The target is an N-acetyltransferase domain-containing protein from Cloacibacillus.

Target sequence: MNAEYEIISLSARQELIPEAAVWFASKWGIAAEEYEESMRQAAADESAAVPNWYVVTDECGAVIAGAGVIENDFHDRTDLTPNLCALFVEEPHRRRGIAPRLLGAALAAARAAGIKKLYLVTEHENLYERYGWRHIAYAAGGDGAKMRVYESPEA

Starting minibinder: MNVSKSDLREVYRRLRKFLEENGSIEGKDLRKIFKEVLEENGVEVDLESRASRYYGYKFRKMLDKGLTEEDVEKVFR

In silico complex, binder last:
Amino acid sequence: MNAEYEIISLSARQELIPEAAVWFASKWGIAAEEYEESMRQAAADESAAVPNWYVVTDECGAVIAGAGVIENDFHDRTDLTPNLCALFVEEPHRRRGIAPRLLGAALAAARAAGIKKLYLVTEHENLYERYGWRHIAYAAGGDGAKMRVYESPEA
Amino acid sequence: MNVSKSDLREVYRRLRKFLEENGSIEGKDLRKIFKEVLEENGVEVDLESRASRYYGYKFRKMLDKGLTEEDVEKVFR
């Protein structure tokens, strides 16, 4: 059995928020304070499914993967909400099924809260199709950069 | 990217000036101004990063709402 793939909702493990915020900042280049604010908003409203943040820790407790669910991942398709964002798995832990488990956990939690679909934006193609996500639209950032919008798989 | 509030105020000031002079501002102009200001201040910019998209999104919303440079402190905590 490999128990190292524990997926942790930060709203349920709030003591991890400072470390997780720094980790997301290190991967994505947005200030840790922004992540921490979003994570604490999730913790403060038990009835809200959004925002929410997930991490995976290794056997030593270090964050090795994560993803977020937020209202909008900085694009003009505000009708395609909420958004899965910031999905990252540390290289030594890739190809072990962590990414699809994070996607699945986020989607399951959203559905439990009454949200039928998640969306994500990416510049990649042929990546999220492997996890059953479907390219449905395009979106643009405020700087005009064009991105693909994917919709989460059917239950 | 390590971006100061003073850098962000200068970006926004130039975006507003561009908008006033030209009547509109397209994404390519926003990207150009953003990159120029930050690089003048020693910040290396990757325009394809999620961070750059975050800043572009925030600045576009500020422009749409007619906010001023004083509002930068509230928008970017």

Every structure and every change in binding described here is a prediction, not a measurement.

## Positions 31, 51 and 54

What happens if the binder takes R31K, A51H and Y54L together? The variant ranks about level with the start, which remains the working design. K31 trades a hydrogen bond to the backbone of target D143 for a salt bridge, and H51 gains a hydrogen bond to the backbone of target G29. L54 still touches target I30 and F74 but loses E34, so gains and losses may cancel.

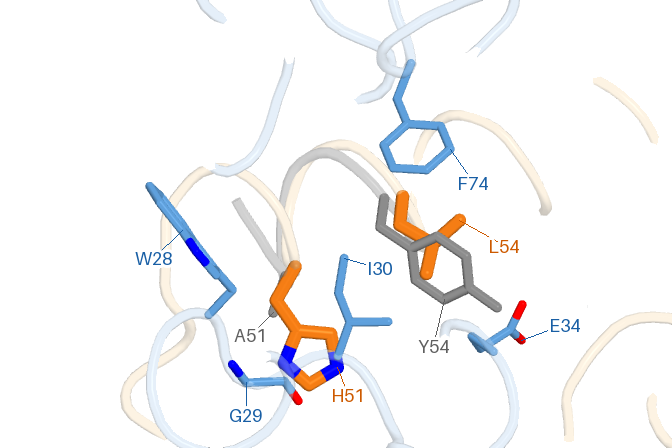
Y54L and A51H near target G29, I30, E34 and F74, with old side chains gray, new ones orange and target residues blue. Throughout, dashed lines are the polar contacts of just the one model drawn; the text counts only contacts that most of the models share.

## A charge on helix 4

Does reversing a binder charge with E70K matter? Predicted affinity hardly moves, and the substitution is dropped. Neither side chain makes lasting contact with the target.

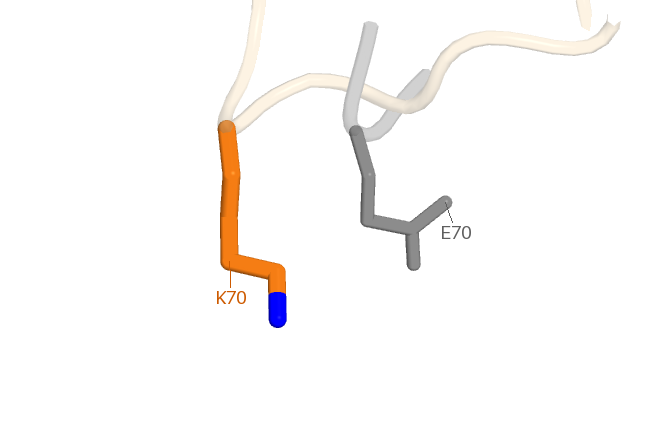
E70K, with no target residue close enough to draw.

## Positions 48, 53 and 73

How does the binder fare with E48H, R53N and E73P? It comes out far ahead in the prediction and becomes the working design. E48 sits near target E123, another negative charge, whereas the loop's new histidine hydrogen-bonds to target D143 and touches A145. On helix 3, N53 gives up arginine's salt bridge with target D73 and bonds to the backbone of G142 and D143. P73 stays off the interface. Relief of charge repulsion plausibly helps, but no substitution is tested alone.

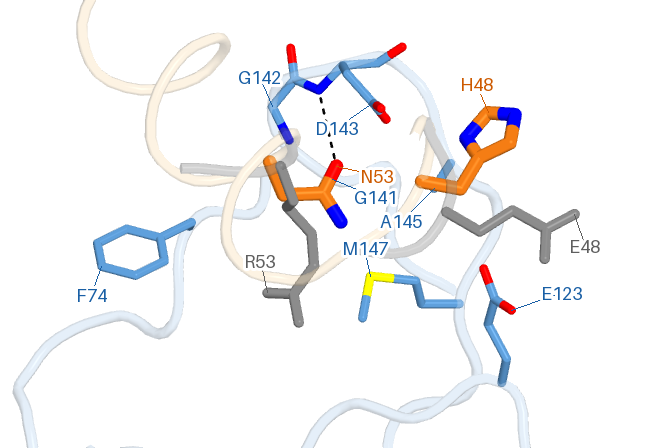
R53N and E48H near target E123, G142, D143 and A145.

## Arginine at 12 and 53

What about Y12R with N53R? This variant ranks far lower and is set aside. R53 recovers its salt bridge to target D73, but loses asparagine's backbone bonds, and binder H48 loses a hydrogen bond to target D143. Position 12, on helix 1, has no regular target contact, so any effect there is probably indirect.

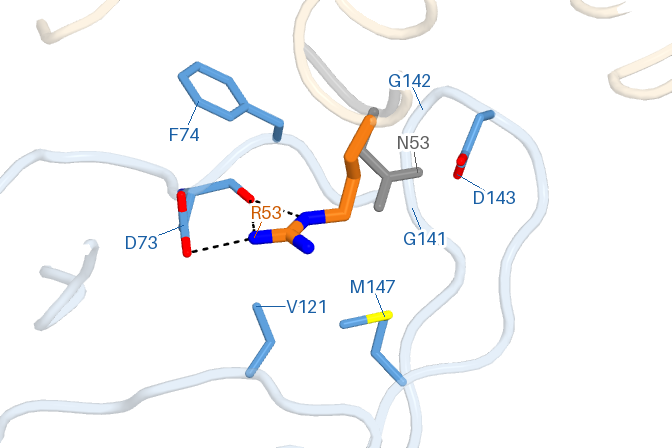
N53R near target D73, G141 and M147.

## Positions 7 and 53

And if N53R is paired with D7E? The pair is expected to reduce affinity and is not kept. E7 lies away from the target. R53 again engages target D73, while binder H48 leaves target D143 and A145 for E123. A weaker hold on the target's G141–D143 loop may be the cost.

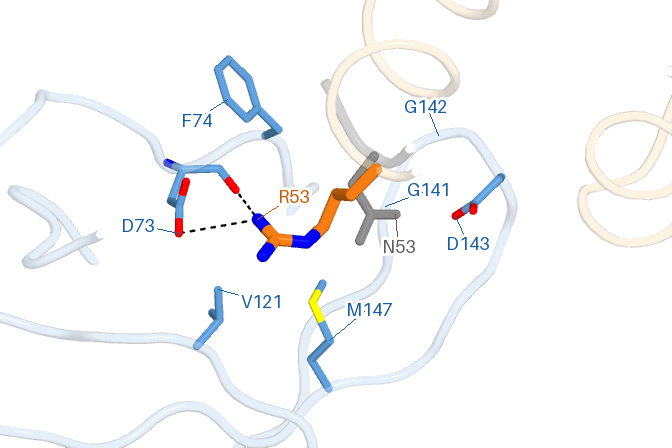
N53R beside target D73, F74 and M147.

## Positions 12, 37 and 53

What does the combination of Y12R, V37A and N53R do? It falls far behind in the prediction, with no reliable placement on the target, and is discarded. Neither Y12 nor helix 2's V37 holds the target in the working design. Both variants carrying Y12R do very poorly, so the tyrosine may support the binder's fold.

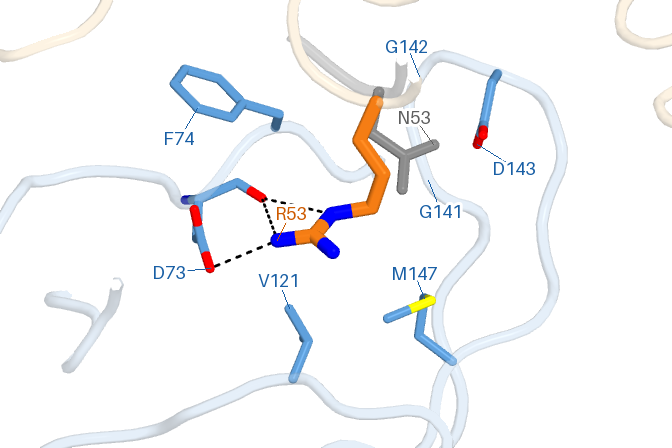
N53R with target D73, F74 and G141–D143.

## Positions 7, 37, 53 and 56

Where do D7E, V37A, N53R and G56L lead? The variant ranks higher, and all four enter the working design. R53 bonds to target D73, and H48 again turns toward target E123. Where glycine only grazes the target loop, L56 rests against D143, and binder R31 gains a salt bridge to that aspartate.

Since D7E with N53R ranks lower, the difference lies with V37A, G56L or both. Leucine is the likelier cause, as it adds contact and favors a helix more than glycine does, while A37 has no target partner.

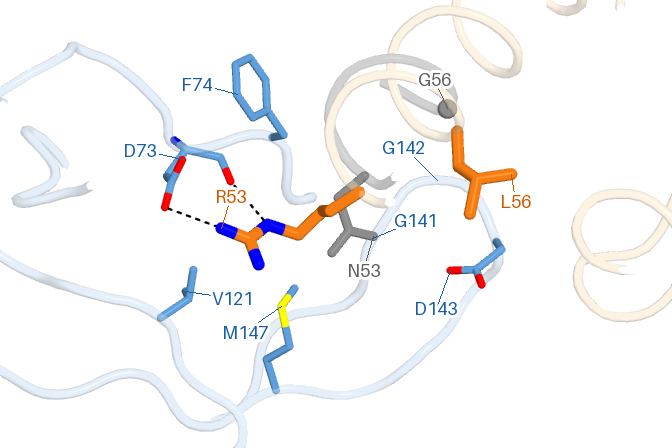
N53R and G56L near target D73, F74, D143 and M147.

## Positions 19, 43 and 70

Can L19K, V43I and E70K shift the result? The prediction is essentially unchanged, and the working design stands. These binder positions, in helix 1, a loop and helix 4, stay clear of the target before and after.

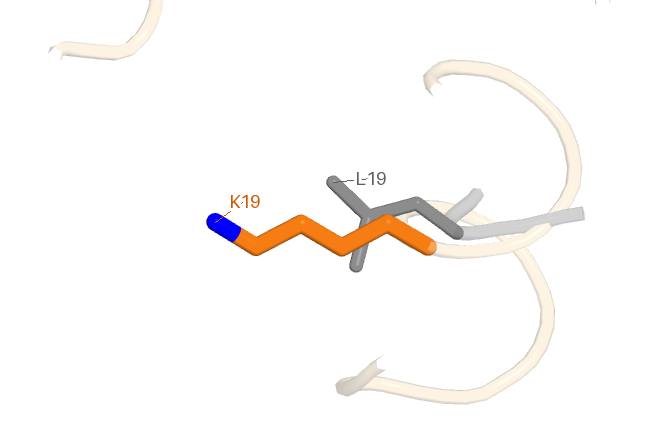
L19K, with no target residue within drawing range.

## Helix 3 and the tail

What follows from R53M, Y55R, L56Q and R77Q? A large loss of affinity is predicted, the binding arrangement is uncertain, and none is kept. Methionine cannot form R53's salt bridge to target D73, nor glutamine those from the terminal R77 to target E34 and E37. Q56 makes the contact with target D143 more polar, while Y55 only brushes target G29 to begin with. The blame cannot be divided.

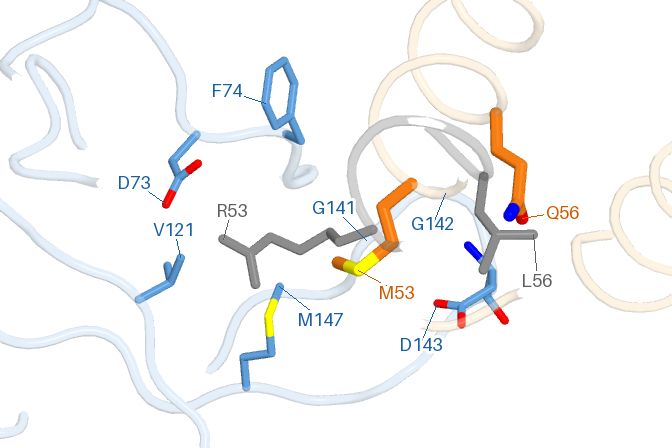
R53M and L56Q near target D73, F74 and D143.

## Positions 31, 53, 54 and 57

How do R31K, R53Q, Y54R and Y57M fare? They too rank far lower, yield no trustworthy complex and are dropped. In the working design, Y54 lies against target I30, E34 and F74, and Y57 against F74 and H75. Losing both rings around F74, along with R53's charge, may remove too much of the interface.

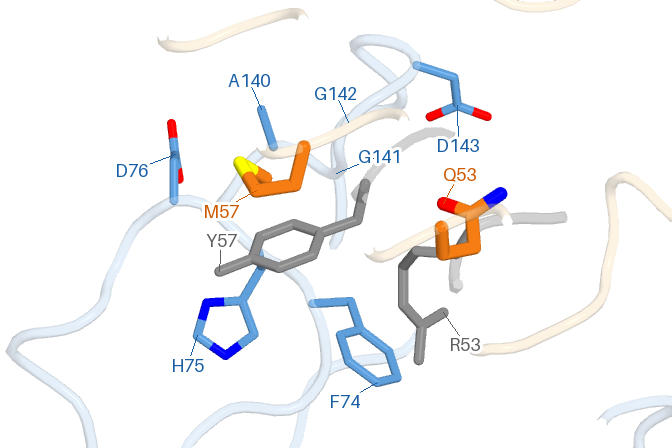
Y57M and R53Q near target F74, H75 and D76.

## The rings at 54 and 57

What if the binder takes Y54F and Y57W? The pair is expected to enhance affinity and is carried forward. F54 keeps the tyrosine's contacts with target I30, E34 and F74, suggesting that the hydroxyl is dispensable. The larger W57 retains target F74 and H75 and also reaches D76, G141 and G142. Spanning two target loops is a plausible source of the gain, though the substitutions are not separated.

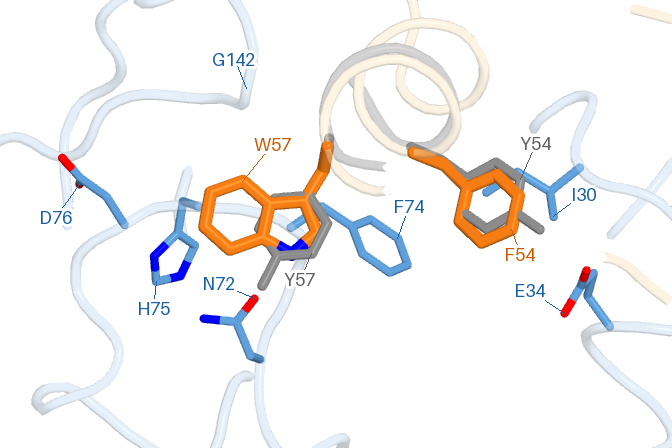
Y57W and Y54F among target I30, E34, F74, H75, D76 and G142.

## Position 50

Binder R50 forms a salt bridge with target D73, so what does R50Y do? It comes out ahead in the prediction and joins the working design. The salt bridge goes, as do a hydrogen bond to target Y35 and contact with C85. Y50 instead nestles among target W28, I30, D73 and F74, and hydrogen-bonds to D73. A ring probably suits this largely hydrophobic site better than a charge, while its hydroxyl can still satisfy the aspartate.

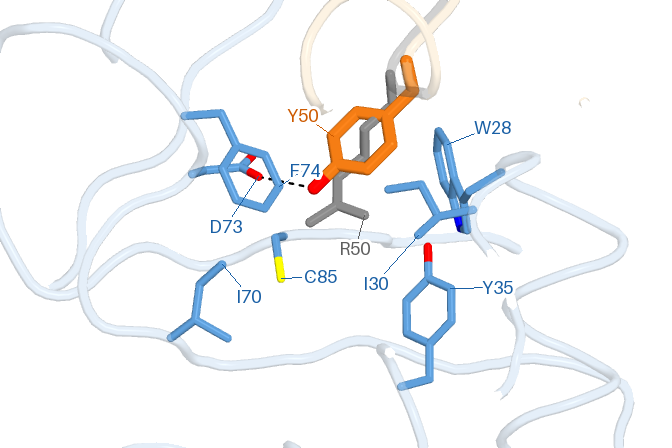
R50Y among target W28, I30, Y35, D73, F74 and C85.

## Positions 31, 51, 54 and 57

What is the effect of R31M, A51G, F54N and W57Y? The variant ranks much lower, cannot be placed with confidence and is left behind. M31 cannot form a salt bridge to target D143, and G51 removes the methyl group touching target G29. N54 offers a small polar group to target I30 and F74, and Y57 is smaller than tryptophan. Any of these could contribute.

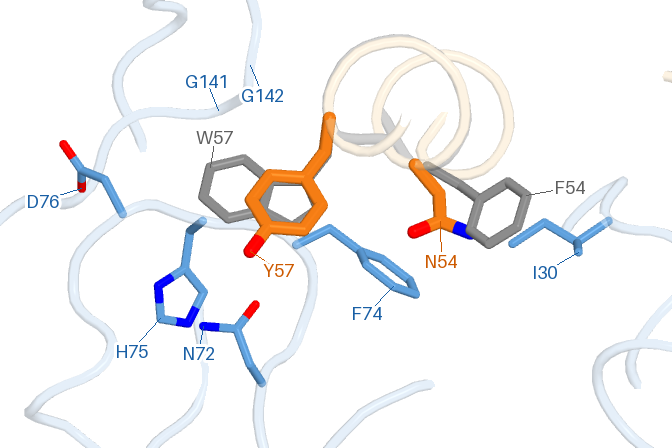
W57Y and F54N, laid onto the working design's pose, near target I30, F74, H75 and D76.

## Position 58

Does K58H on helix 3 make a difference? Predicted affinity stays about the same, and lysine remains. Histidine leans on target F74, which lysine only skims, but the extra contact brings no evident benefit.

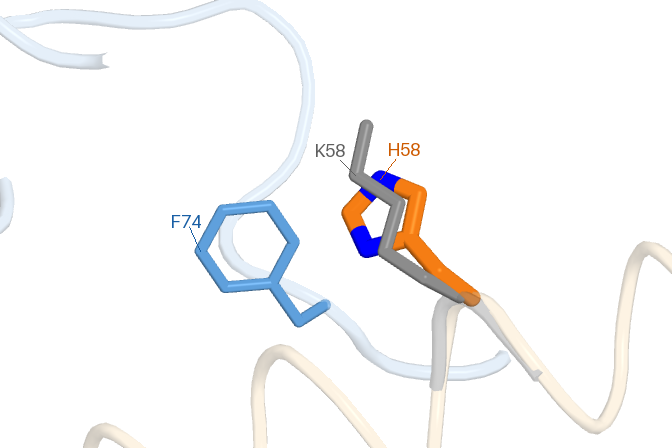
K58H beside target F74.

## Histidine at 53

How does R53H compare? It ranks roughly even, so arginine stays. H53 loses the salt bridge to target D73, but hydrogen-bonds to the backbone of D73 and F74 and touches F74 and M147. Backbone bonds can apparently stand in for the charge pair.

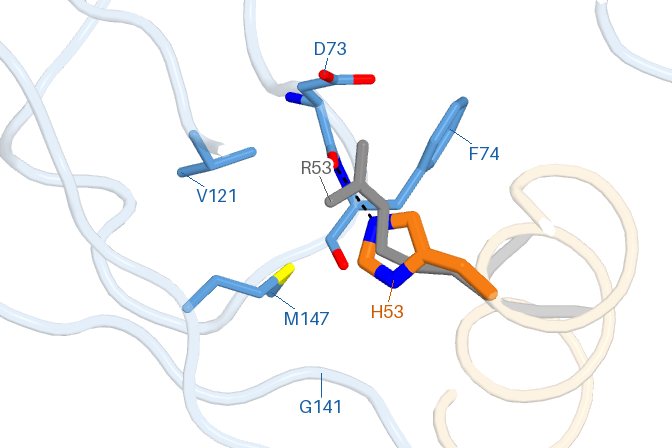
R53H near target D73, F74 and M147.

## Arginine at 56

What does L56R do next to target D143? It is expected to reduce affinity and is not adopted. R56 does form a salt bridge, but binder L30 loses its contact with D143. That aspartate already pairs with binder R31, so another positive charge may be worth less than the leucines' close fit.

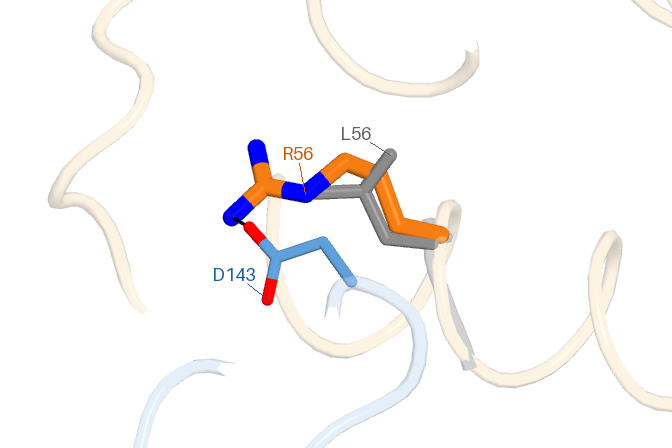
L56R beside target D143.

## Positions 27 and 77

What about G27I with R77K? The pair comes out behind in the prediction and is dropped. I27 presses against target D143, while binder L30 loses that contact and R31 loses its salt bridge, which suggests crowding on helix 2. K77 still touches target E33, E34 and E37 but lacks arginine's salt bridge to E37. Either change could be responsible.

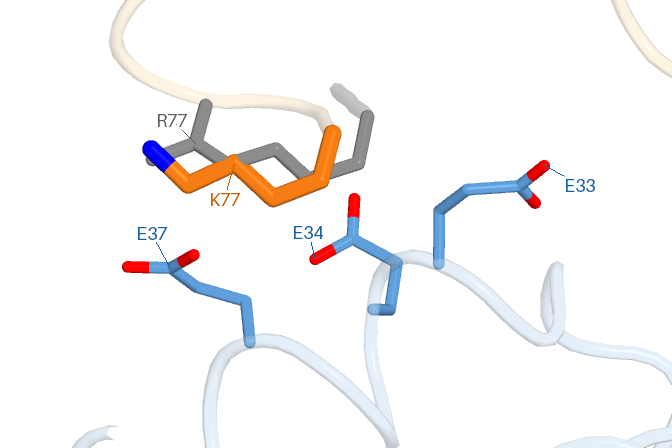
R77K near target E33, E34 and E37.

## Positions 30 and 53

How do L30G and R53Q turn out? They rank far lower, and the working design is unchanged. G30 has no side chain to lay against target D143, and Q53 leaves target D73 and M147 for D143. Binder R31 loses its salt bridge to D143 and L56 its contact there, so support for both target loops seems to suffer.

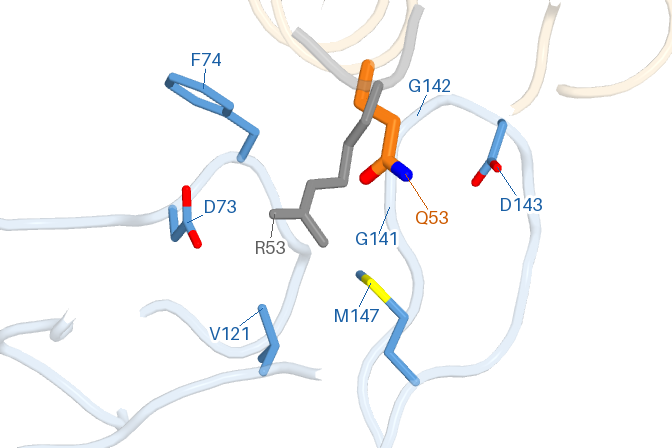
R53Q near target D73, D143 and M147.

## What this target wants

The best design carries D7E, V37A, E48H, R50Y, Y54F, G56L, Y57W and E73P. It ranks far higher than the start, with a confidently predicted interface.

Final sequence: MNVSKSELREVYRRLRKFLEENGSIEGKDLRKIFKEALEENGVEVDLHSYASRFYLWKFRKMLDKGLTEEDVPKVFR

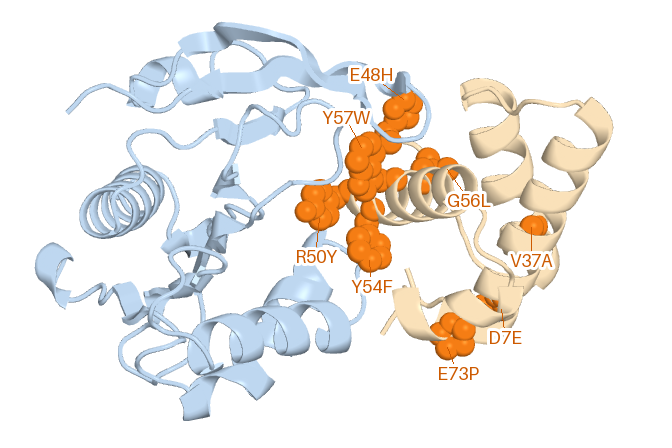
The final complex, with the target pale blue, the binder pale orange and side chains that differ from the start as orange spheres.

The predictions favor aromatic side chains on helix 3 around target F74: tyrosine at binder position 50, bonding to target D73; phenylalanine at 54, against target I30; and tryptophan at 57, reaching across to target G141 and G142. Binder position 53 suits arginine or histidine directed at the target's D73 loop, although asparagine serves in an earlier design.

Around target D143, they favor binder leucines at 30 and 56 with arginine at 31. Binder R60 bonds to the backbone of target G142, and R77 meets the target's acidic E33, E34 and E37.

They argue against arginine at 56, where an added salt bridge does not pay. Less certainly, because these substitutions come in groups, they disfavor an acid at binder position 48, bulk at 27, glycine at 30, glutamine at 53, a small polar or charged residue at 54, and arginine in place of Y12.